Designing a nanobody against a helix-turn-helix protein

The target was a DNA-binding helix-turn-helix protein from Eubacteriales. The site lay across several helices and their connecting loops, and the binder was a nanobody, numbered here sequentially along its chain.

Target sequence: MVREKYKSFYARKKKQSAERAYIMEKQKKTWNKIIGENIRRLRISHNETQAELGESIGYGSTTIANYESGERLPDLITAYAIAQRYHVEMEKLMEEDFTNREYKEN

Starting nanobody: QVKLEESGGGLVQAGGSLRLSCAASERAERIGLMAWFRQAPGAEREFVAVIFWAVGGTYYADSVKGRFTISRDNAKVTVYLQMNNLKREDTAVYFCAVRRWQEDPGPGDSLQYWGQGTQVTVSS

Co-folded model of the target and the binder:
Amino acid sequence: MVREKYKSFYARKKKQSAERAYIMEKQKKTWNKIIGENIRRLRISHNETQAELGESIGYGSTTIANYESGERLPDLITAYAIAQRYHVEMEKLMEEDFTNREYKEN
Amino acid sequence: QVKLEESGGGLVQAGGSLRLSCAASERAERIGLMAWFRQAPGAEREFVAVIFWAVGGTYYADSVKGRFTISRDNAKVTVYLQMNNLKREDTAVYFCAVRRWQEDPGPGDSLQYWGQGTQVTVSS
């Protein structure tokens, strides 16, 4: 399931040396961008500010901005909480197609 | 430094109930979230439930949805886990964890403080 794919991604990064560092950084940037775009579109479609979403997960608006720009990947708990807030399954946060299908109103 | 004190674990028959408690040595307004994790022998620690302190939003692992309820008492800065219809698979050490509220915790943030754990054993 998506939750295990999310966890498996993080777990595998710990098992290899210098090659792991390079691969981990590239993969992390890819997932950060996909998830960040999905979060932004979900938030905007629900007419919420970054500050409002941040408050719901115990962070400020700066953290939300960093998630949405792809600068930072939310941890598993935070990602699942965002998905639940916007009534989507966790797996949809990780799908590029979800970004195109769920972004209906801007 | 935040200290967490769990209680409420024990031995229970399958189908039974237990209520876990975890008191934090921190002011409520400094808490971002509190969560329960569990670890069975030979397994990795796994997420069970979380409550986001300011707004009271809750979230559960699929394996416990409908059976477990997380709640809080702001005055006591205490989180609870009501566990109903317990199954053999719920046997584990249960850990309380807290993450402080921060505007931006920086890269690599994780749960900052953990309790020592309380054993829950479900017998058939």
């Amino acid at each position: 399931m998506v939750r295990e794919k999310y966890k498996s991604f993080y777990a595998r990064k710990k098992k290899q040396s210098a090659e792991r560092a390079y691969i981990m950084e590239k993969q992390k940037k890819t997932w950060n961008k996909i998830i960040g775009e999905n979060i932004r579109r979900l938030r905007i479609s629900h007419n919420e500010t970054q500050a409002e979403l941040g408050e719901s997960i115990g962070y400020g608006s700066t953290t939300i901005a960093n998630y949405e720009s792809g600068e930072r990947l939310p941890d598993l708990i935070t990602a699942y909480a965002i998905a639940q807030r916007y009534h989507v399954e966790m797996e949809k946060l990780m799908e590029e197609d979800f970004t195109n299908r769920e972004y209906k109103e801007n | 430094q935040v200290k967490l004190e769990e209680s409420g674990g024990g031995l229970v028959q399958a189908g039974g109930s237990l209520r876990l408690s975890c008191a934090a040595s921190e002011r409520a307004e400094r808490i971002g979230l509190m969560a329960w994790f569990r670890q069975a022998p030979g397994a990795e620690r796994e997420f069970v439930a979380v409550i986001f302190w300011a707004v009271g939003g809750t979230y559960y692992a699929d394996s416990v949805k409908g059976r477990f309820t997380i709640s809080r008492d702001n005055a006591k800065v205490t989180v609870y886990l009501q566990m109903n219809n317990l199954k053999r698979e719920d046997t584990a050490v249960y850990f309380c964890a807290v993450r402080r509220w921060q505007e931006d915790p920086g890269p690599g943030d994780s749960l900052q403080y953990w309790g020592q754990g309380t054993q829950v054993t479900v017998s058939s």

At the outset, the binder's CDR2 and framework lay against target I57, I77, Y80, A81 and Q84. CDR3 ran along the target's G58–G60 loop and reached T62, T63, R72 and D75. All structures and outcomes here were computed, not measured. Each candidate was built on the baseline, the best design up to that point, and compared with it.

The first candidate, W101N with G106Q, appeared to leave predicted binding unchanged. In CDR3, the tryptophan had rested on target G58 and Y59, whereas asparagine only grazed G58, and binder E103 lost its hold on target G60. Position 106 contributed little either way. The lost contacts carried no evident cost, and the baseline stayed.

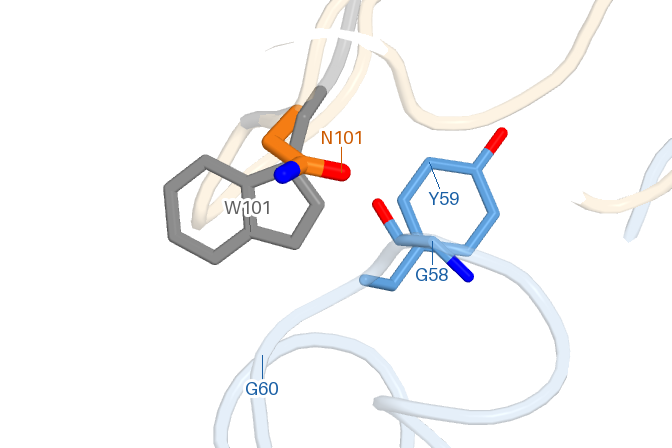
W101N near target G58, Y59 and G60, with the old side chain gray, the new one orange and target residues blue. These views use one predicted model apiece and draw its polar contacts as dashes; the description keeps to bonds found in a majority of the models.

With Y59L and D104K in place, the binder was predicted to bind about as well. The CDR2 leucine kept target Y80 but lost Q84. In CDR3, lysine gave up the aspartate's salt bridge to target R72 and hydrogen bonds to T63 and N66. New contacts from binder Q102 and P105 may have compensated. Neither mutation was kept.

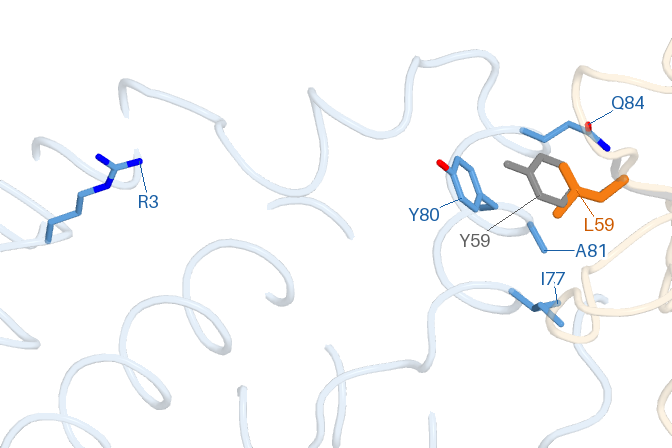
Y59L beside target I77, Y80, A81 and Q84.

Relative to the baseline, F52L with T58V made the modelled interaction neither stronger nor weaker. The smaller leucine in CDR2 retained target A81 but lost S56 and I57, while the valine's backbone hydrogen-bonded to target Q84. Gains and losses in CDR3 seemed to balance too, and the baseline stood.

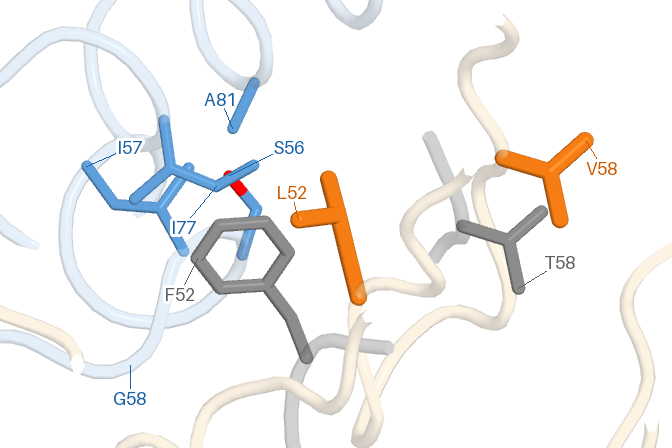
F52L and T58V with target S56, I57, I77 and A81.

Following R99I, E103L and P107L, all in CDR3, predicted binding was weaker, and no reliable pose emerged. Binder R99 had paired with target D75 and hydrogen-bonded to I57, Y59 and T78, while E103 had hydrogen-bonded along target G60 to T63. Aliphatic side chains could replace none of the side-chain bonds, a likely reason this candidate was dropped.

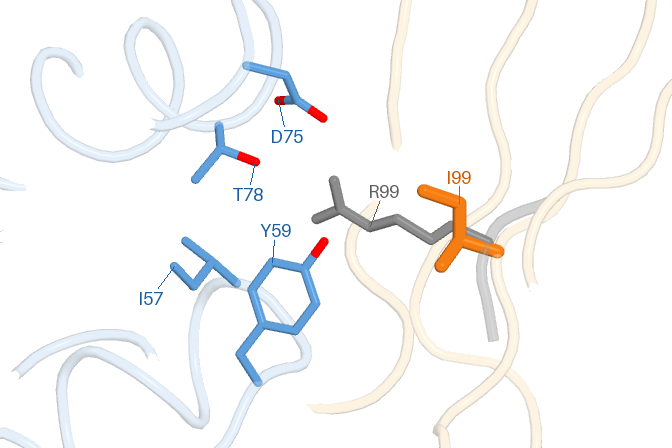
R99I laid onto the earlier pose, with target I57, Y59, D75 and T78.

Y59D with D109F appeared to impair predicted binding and left the pose uncertain. The first put a charge where a ring had packed on target Y80 and Q84. The second removed a CDR3 charge close to target D75, but also a hydrogen bond to target Y59. Either could have been responsible, and both were discarded.

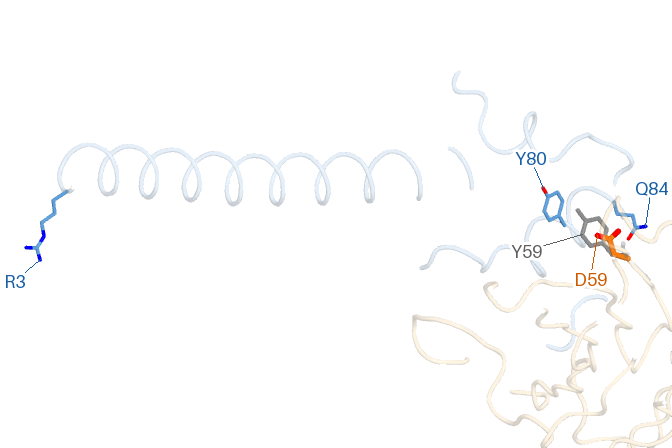
Y59D beside target Y80 and Q84.

Carrying L33V and R99N, the binder was expected to bind worse, again without a dependable pose. L33, in CDR1, had only brushed target I77, so suspicion fell on position 99, where asparagine was short and lacked the charge to pair with target D75.

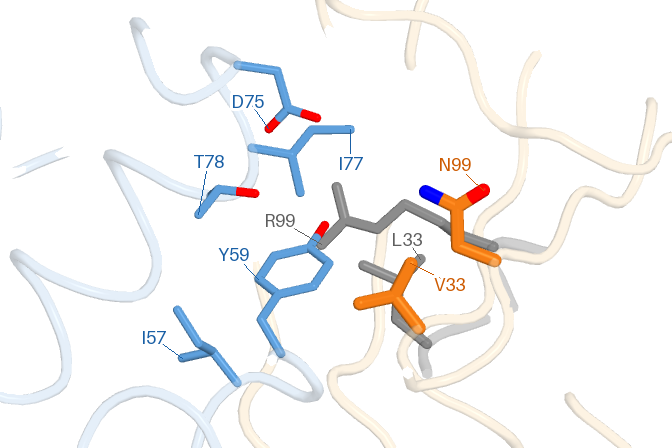
R99N and L33V with target I57, Y59, D75, I77 and T78.

Against the same baseline, A54K with D104Q left the computed interaction about level. The CDR2 lysine, like the alanine before it, hardly reached target E55. Glutamine lost the aspartate's polar bonds, while binder P105 settled against target R72. The salt bridge to R72 thus looked dispensable, although neither mutation was retained.

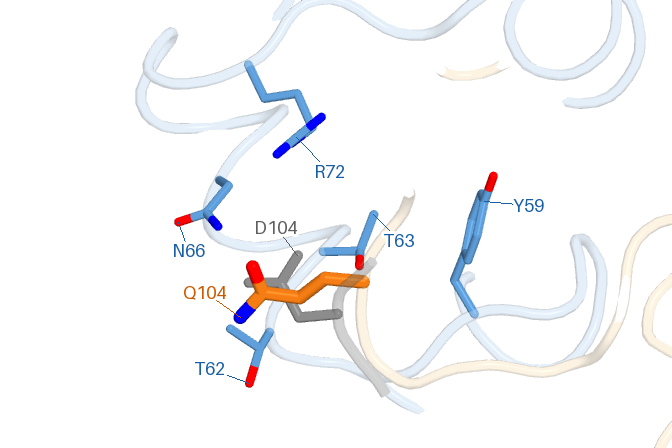
D104Q with target Y59, T62, T63, N66 and R72.

After G57A and Y59L, the binder was predicted to bind more strongly. Leucine now packed on target A81 as well as Y80 and Q84, a good match for this largely nonpolar helix face. Alanine made no lasting contact, though it may have steadied CDR2. The credit could not be divided, and the pair became the new baseline.

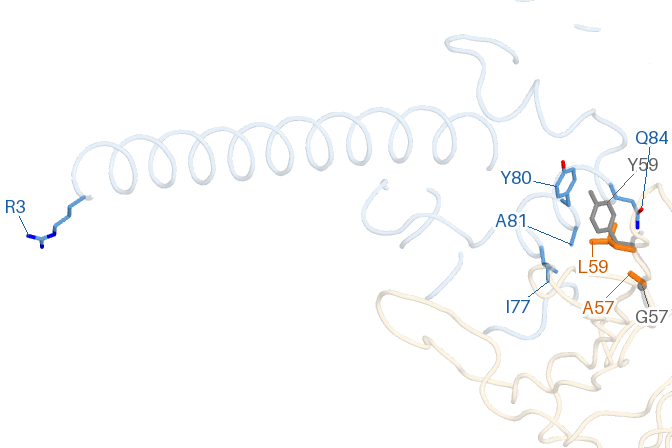
Y59L and G57A with target I77, Y80, A81 and Q84.

R99V, R100Y and E103I appeared to impair predicted binding severely, leaving no trustworthy pose. Binder R100 had been marginal, just touching target G58. The likelier cause was trading the polar side chains of R99 and E103 for branched hydrocarbons, and the candidate was set aside.

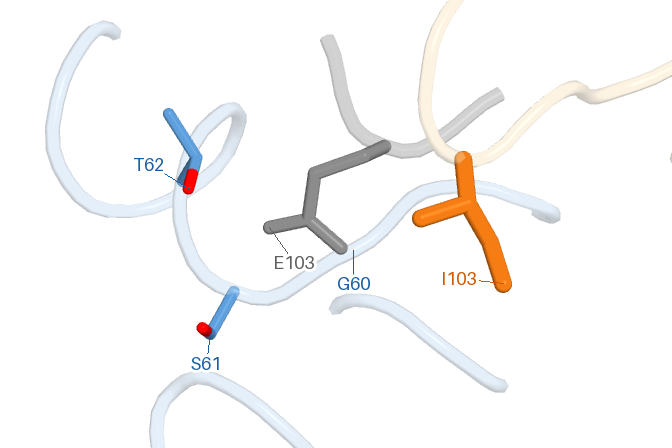
E103I laid onto the earlier pose, with target G60, S61 and T62.

With A54G and D104E, the binder was expected to bind far worse. Glycine lost a faint contact with target E55. Glutamate kept the aspartate's charge and its packing on target T62, but lost the bonds to N66 and R72. Those bonds had been lost harmlessly before, so the contacts did not explain so large a drop. The baseline held.

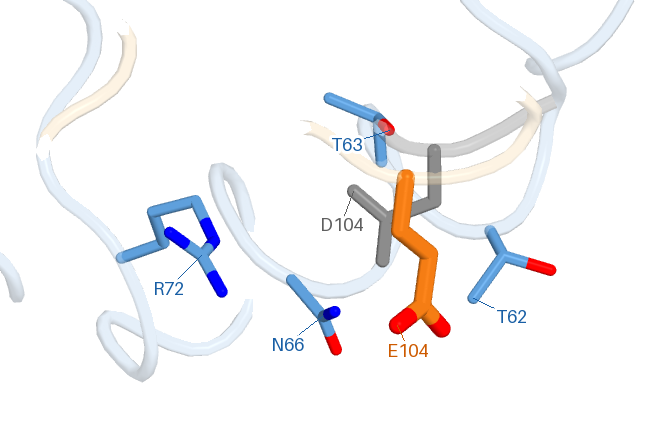
D104E with target T62, T63, N66 and R72.

Relative to the baseline, L59Y with W101V weakened the modelled interaction. The restored tyrosine kept the leucine's packing and added a hydrogen bond to the backbone of target Y80. Valine, however, lost target Y59, the pose shifted, and binder E103 let go of target G60 and S61. The loosened CDR3 may have mattered, but the mutations could not be separated, and neither was kept.

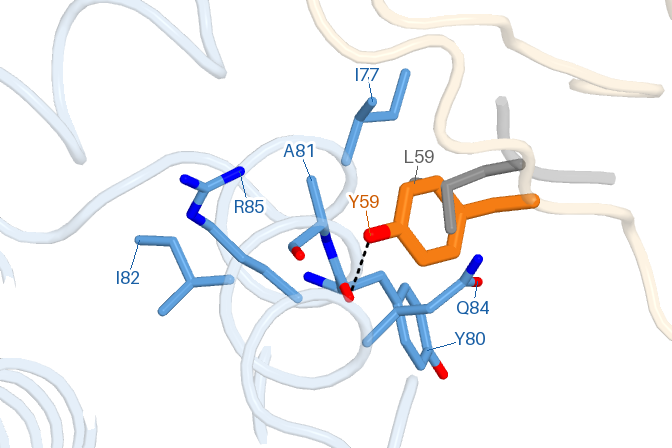
L59Y with target I77, Y80, A81 and Q84.

Following L59N, R99L and W101N, predicted binding was much weaker and the pose unresolved. This discarded candidate put polar groups at two packing positions and removed the charge facing target D75. W101N had been tolerated earlier, which cast more suspicion on the other two.

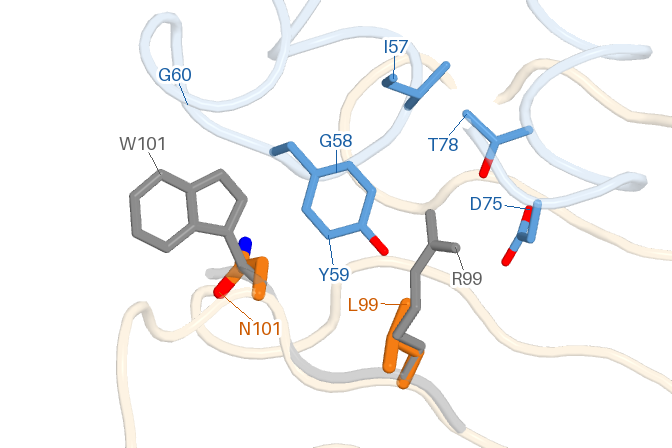
R99L and W101N laid onto the earlier pose, with target G58, Y59, D75 and T78.

A54S, R100E and W101Y appeared to reduce predicted binding. Serine still grazed target E55, tyrosine still packed on target G58 and Y59, and glutamate lost only a slight touch on G58. These small differences left the decline unexplained, and the baseline remained.

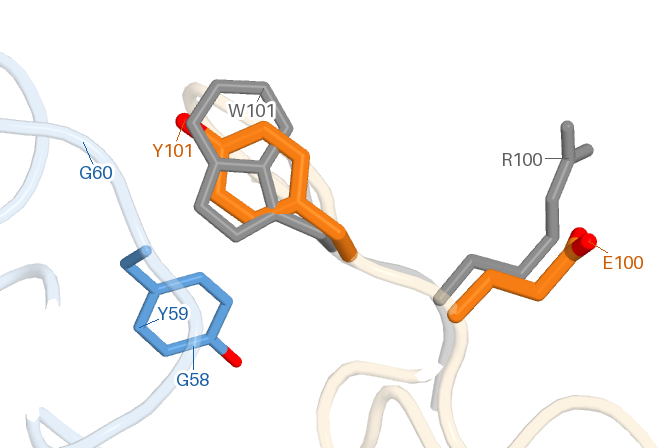
W101Y and R100E with target G58, Y59 and G60.

With F52L and R99Q, the binder was predicted to bind far worse, and no convincing pose was found. F52 had packed on target I57, I77 and A81, but leucine had been tolerated there on an earlier baseline. That pointed to position 99, where glutamine could offer hydrogen bonds but neither arginine's reach nor its charge. Both were rejected.

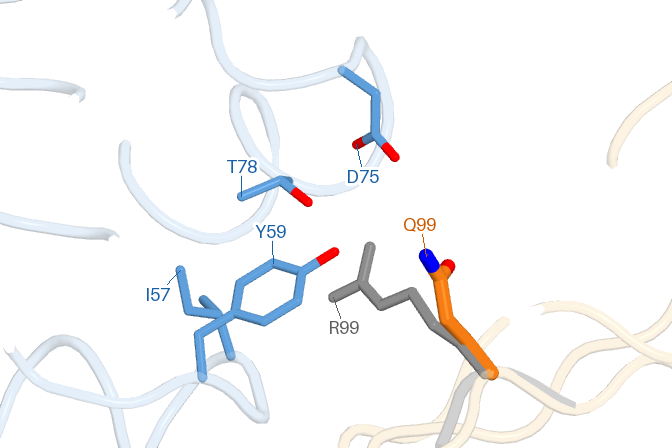
R99Q laid onto the earlier pose, with target I57, Y59, D75 and T78.

Compared with the baseline, A54K, V55G and R100L strengthened the computed interaction. This time the lysine formed a salt bridge with target E55, and glycine replaced valine's packing on target S56 with a backbone hydrogen bond. Removing the valine may have let CDR2 approach more closely. Leucine, like arginine, only skimmed target G58. Binder L59 moved onto target I77 as the framework left it, and all three mutations were carried forward.

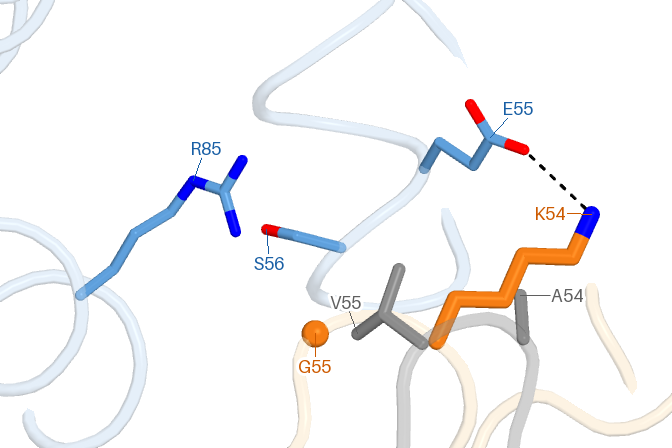
V55G and A54K with target E55, S56 and R85.

Following T58I and D104S, the binder was predicted to bind more strongly. Isoleucine preserved the backbone hydrogen bond to target Q84 that threonine made in this baseline. Serine kept only the bond to target T63, while binder Q102 gained packing on target Y59 and P105 on R72. A small side chain may have helped CDR3 settle, though its effect was not isolated. This became the baseline.

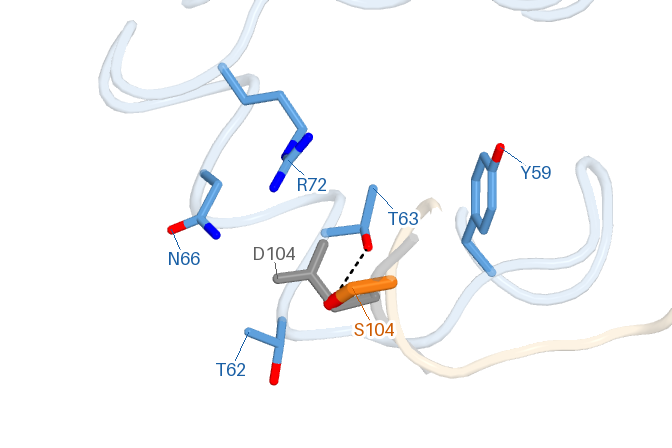
D104S with target Y59, T62, T63, N66 and R72.

L59I, L100Q and E103F appeared to damage predicted binding heavily. Phenylalanine lost the glutamate's bonds to target G60, T62 and T63 and merely brushed target Y59. Isoleucine exchanged target I77 for A81, and glutamine made no stable contact. The pose shifted and CDR2 lost its bonds to target E55 and S56, suggesting that the two loops were seated interdependently. The baseline stayed.

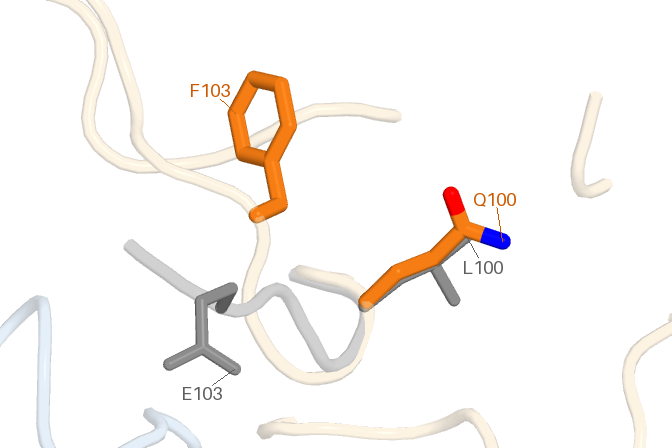
E103F and L100Q, with the old binder laid onto the new pose and no target residue close enough to draw.

With L33P, R99S and P105N, the binder was expected to bind far worse and had no credible pose. Serine could not pair with target D75, and asparagine removed a proline that had nestled among target Y59, T63 and R72. The new proline may also have distorted CDR1. None was kept.

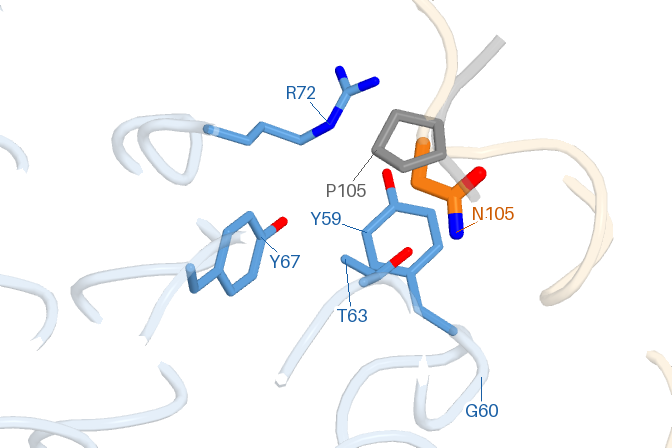
P105N laid onto the earlier pose, with target Y59, T63, Y67 and R72.

The best design therefore carried A54K, V55G, G57A, T58I, Y59L, R100L and D104S. It was predicted to bind far better than the start, with a confidently modelled interface.

Final nanobody: QVKLEESGGGLVQAGGSLRLSCAASERAERIGLMAWFRQAPGAEREFVAVIFWKGGAILYADSVKGRFTISRDNAKVTVYLQMNNLKREDTAVYFCAVRLWQESPGPGDSLQYWGQGTQVTVSS

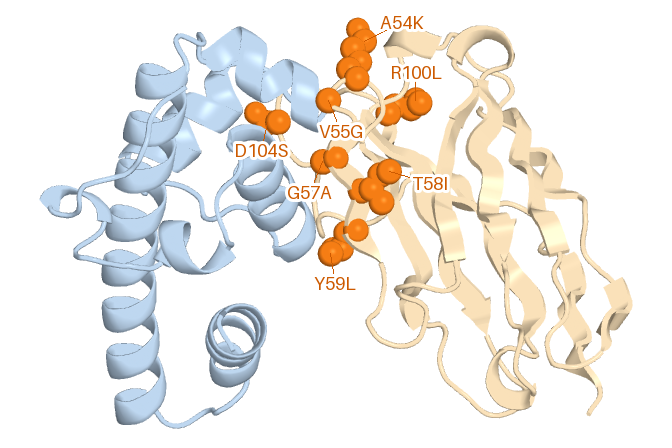
The final complex, with the target pale blue, the binder pale orange and side chains that differ from the start as orange spheres.

The predictions favored a binder that held two neighbouring surfaces. In CDR2, nonpolar F52, A57 and L59 covered the patch around target I77, Y80 and A81, while K54 beside a glycine at 55 engaged target E55 and S56. In CDR3, they favored arginine at 99 facing target D75 and Y59, glutamate at 103 bonding along target G60 to T63, and W101 and P105 packing on target Y59. A small polar serine suited 104, with no need for a salt bridge to target R72.

The clearest thing to avoid was replacing binder R99, since every such candidate lost a reliable pose. Hydrophobic residues at binder 103, aspartate or asparagine at 59, and glutamate at 104 also appeared only in poorer candidates. Because mutations always came in groups, each of these preferences remained an inference.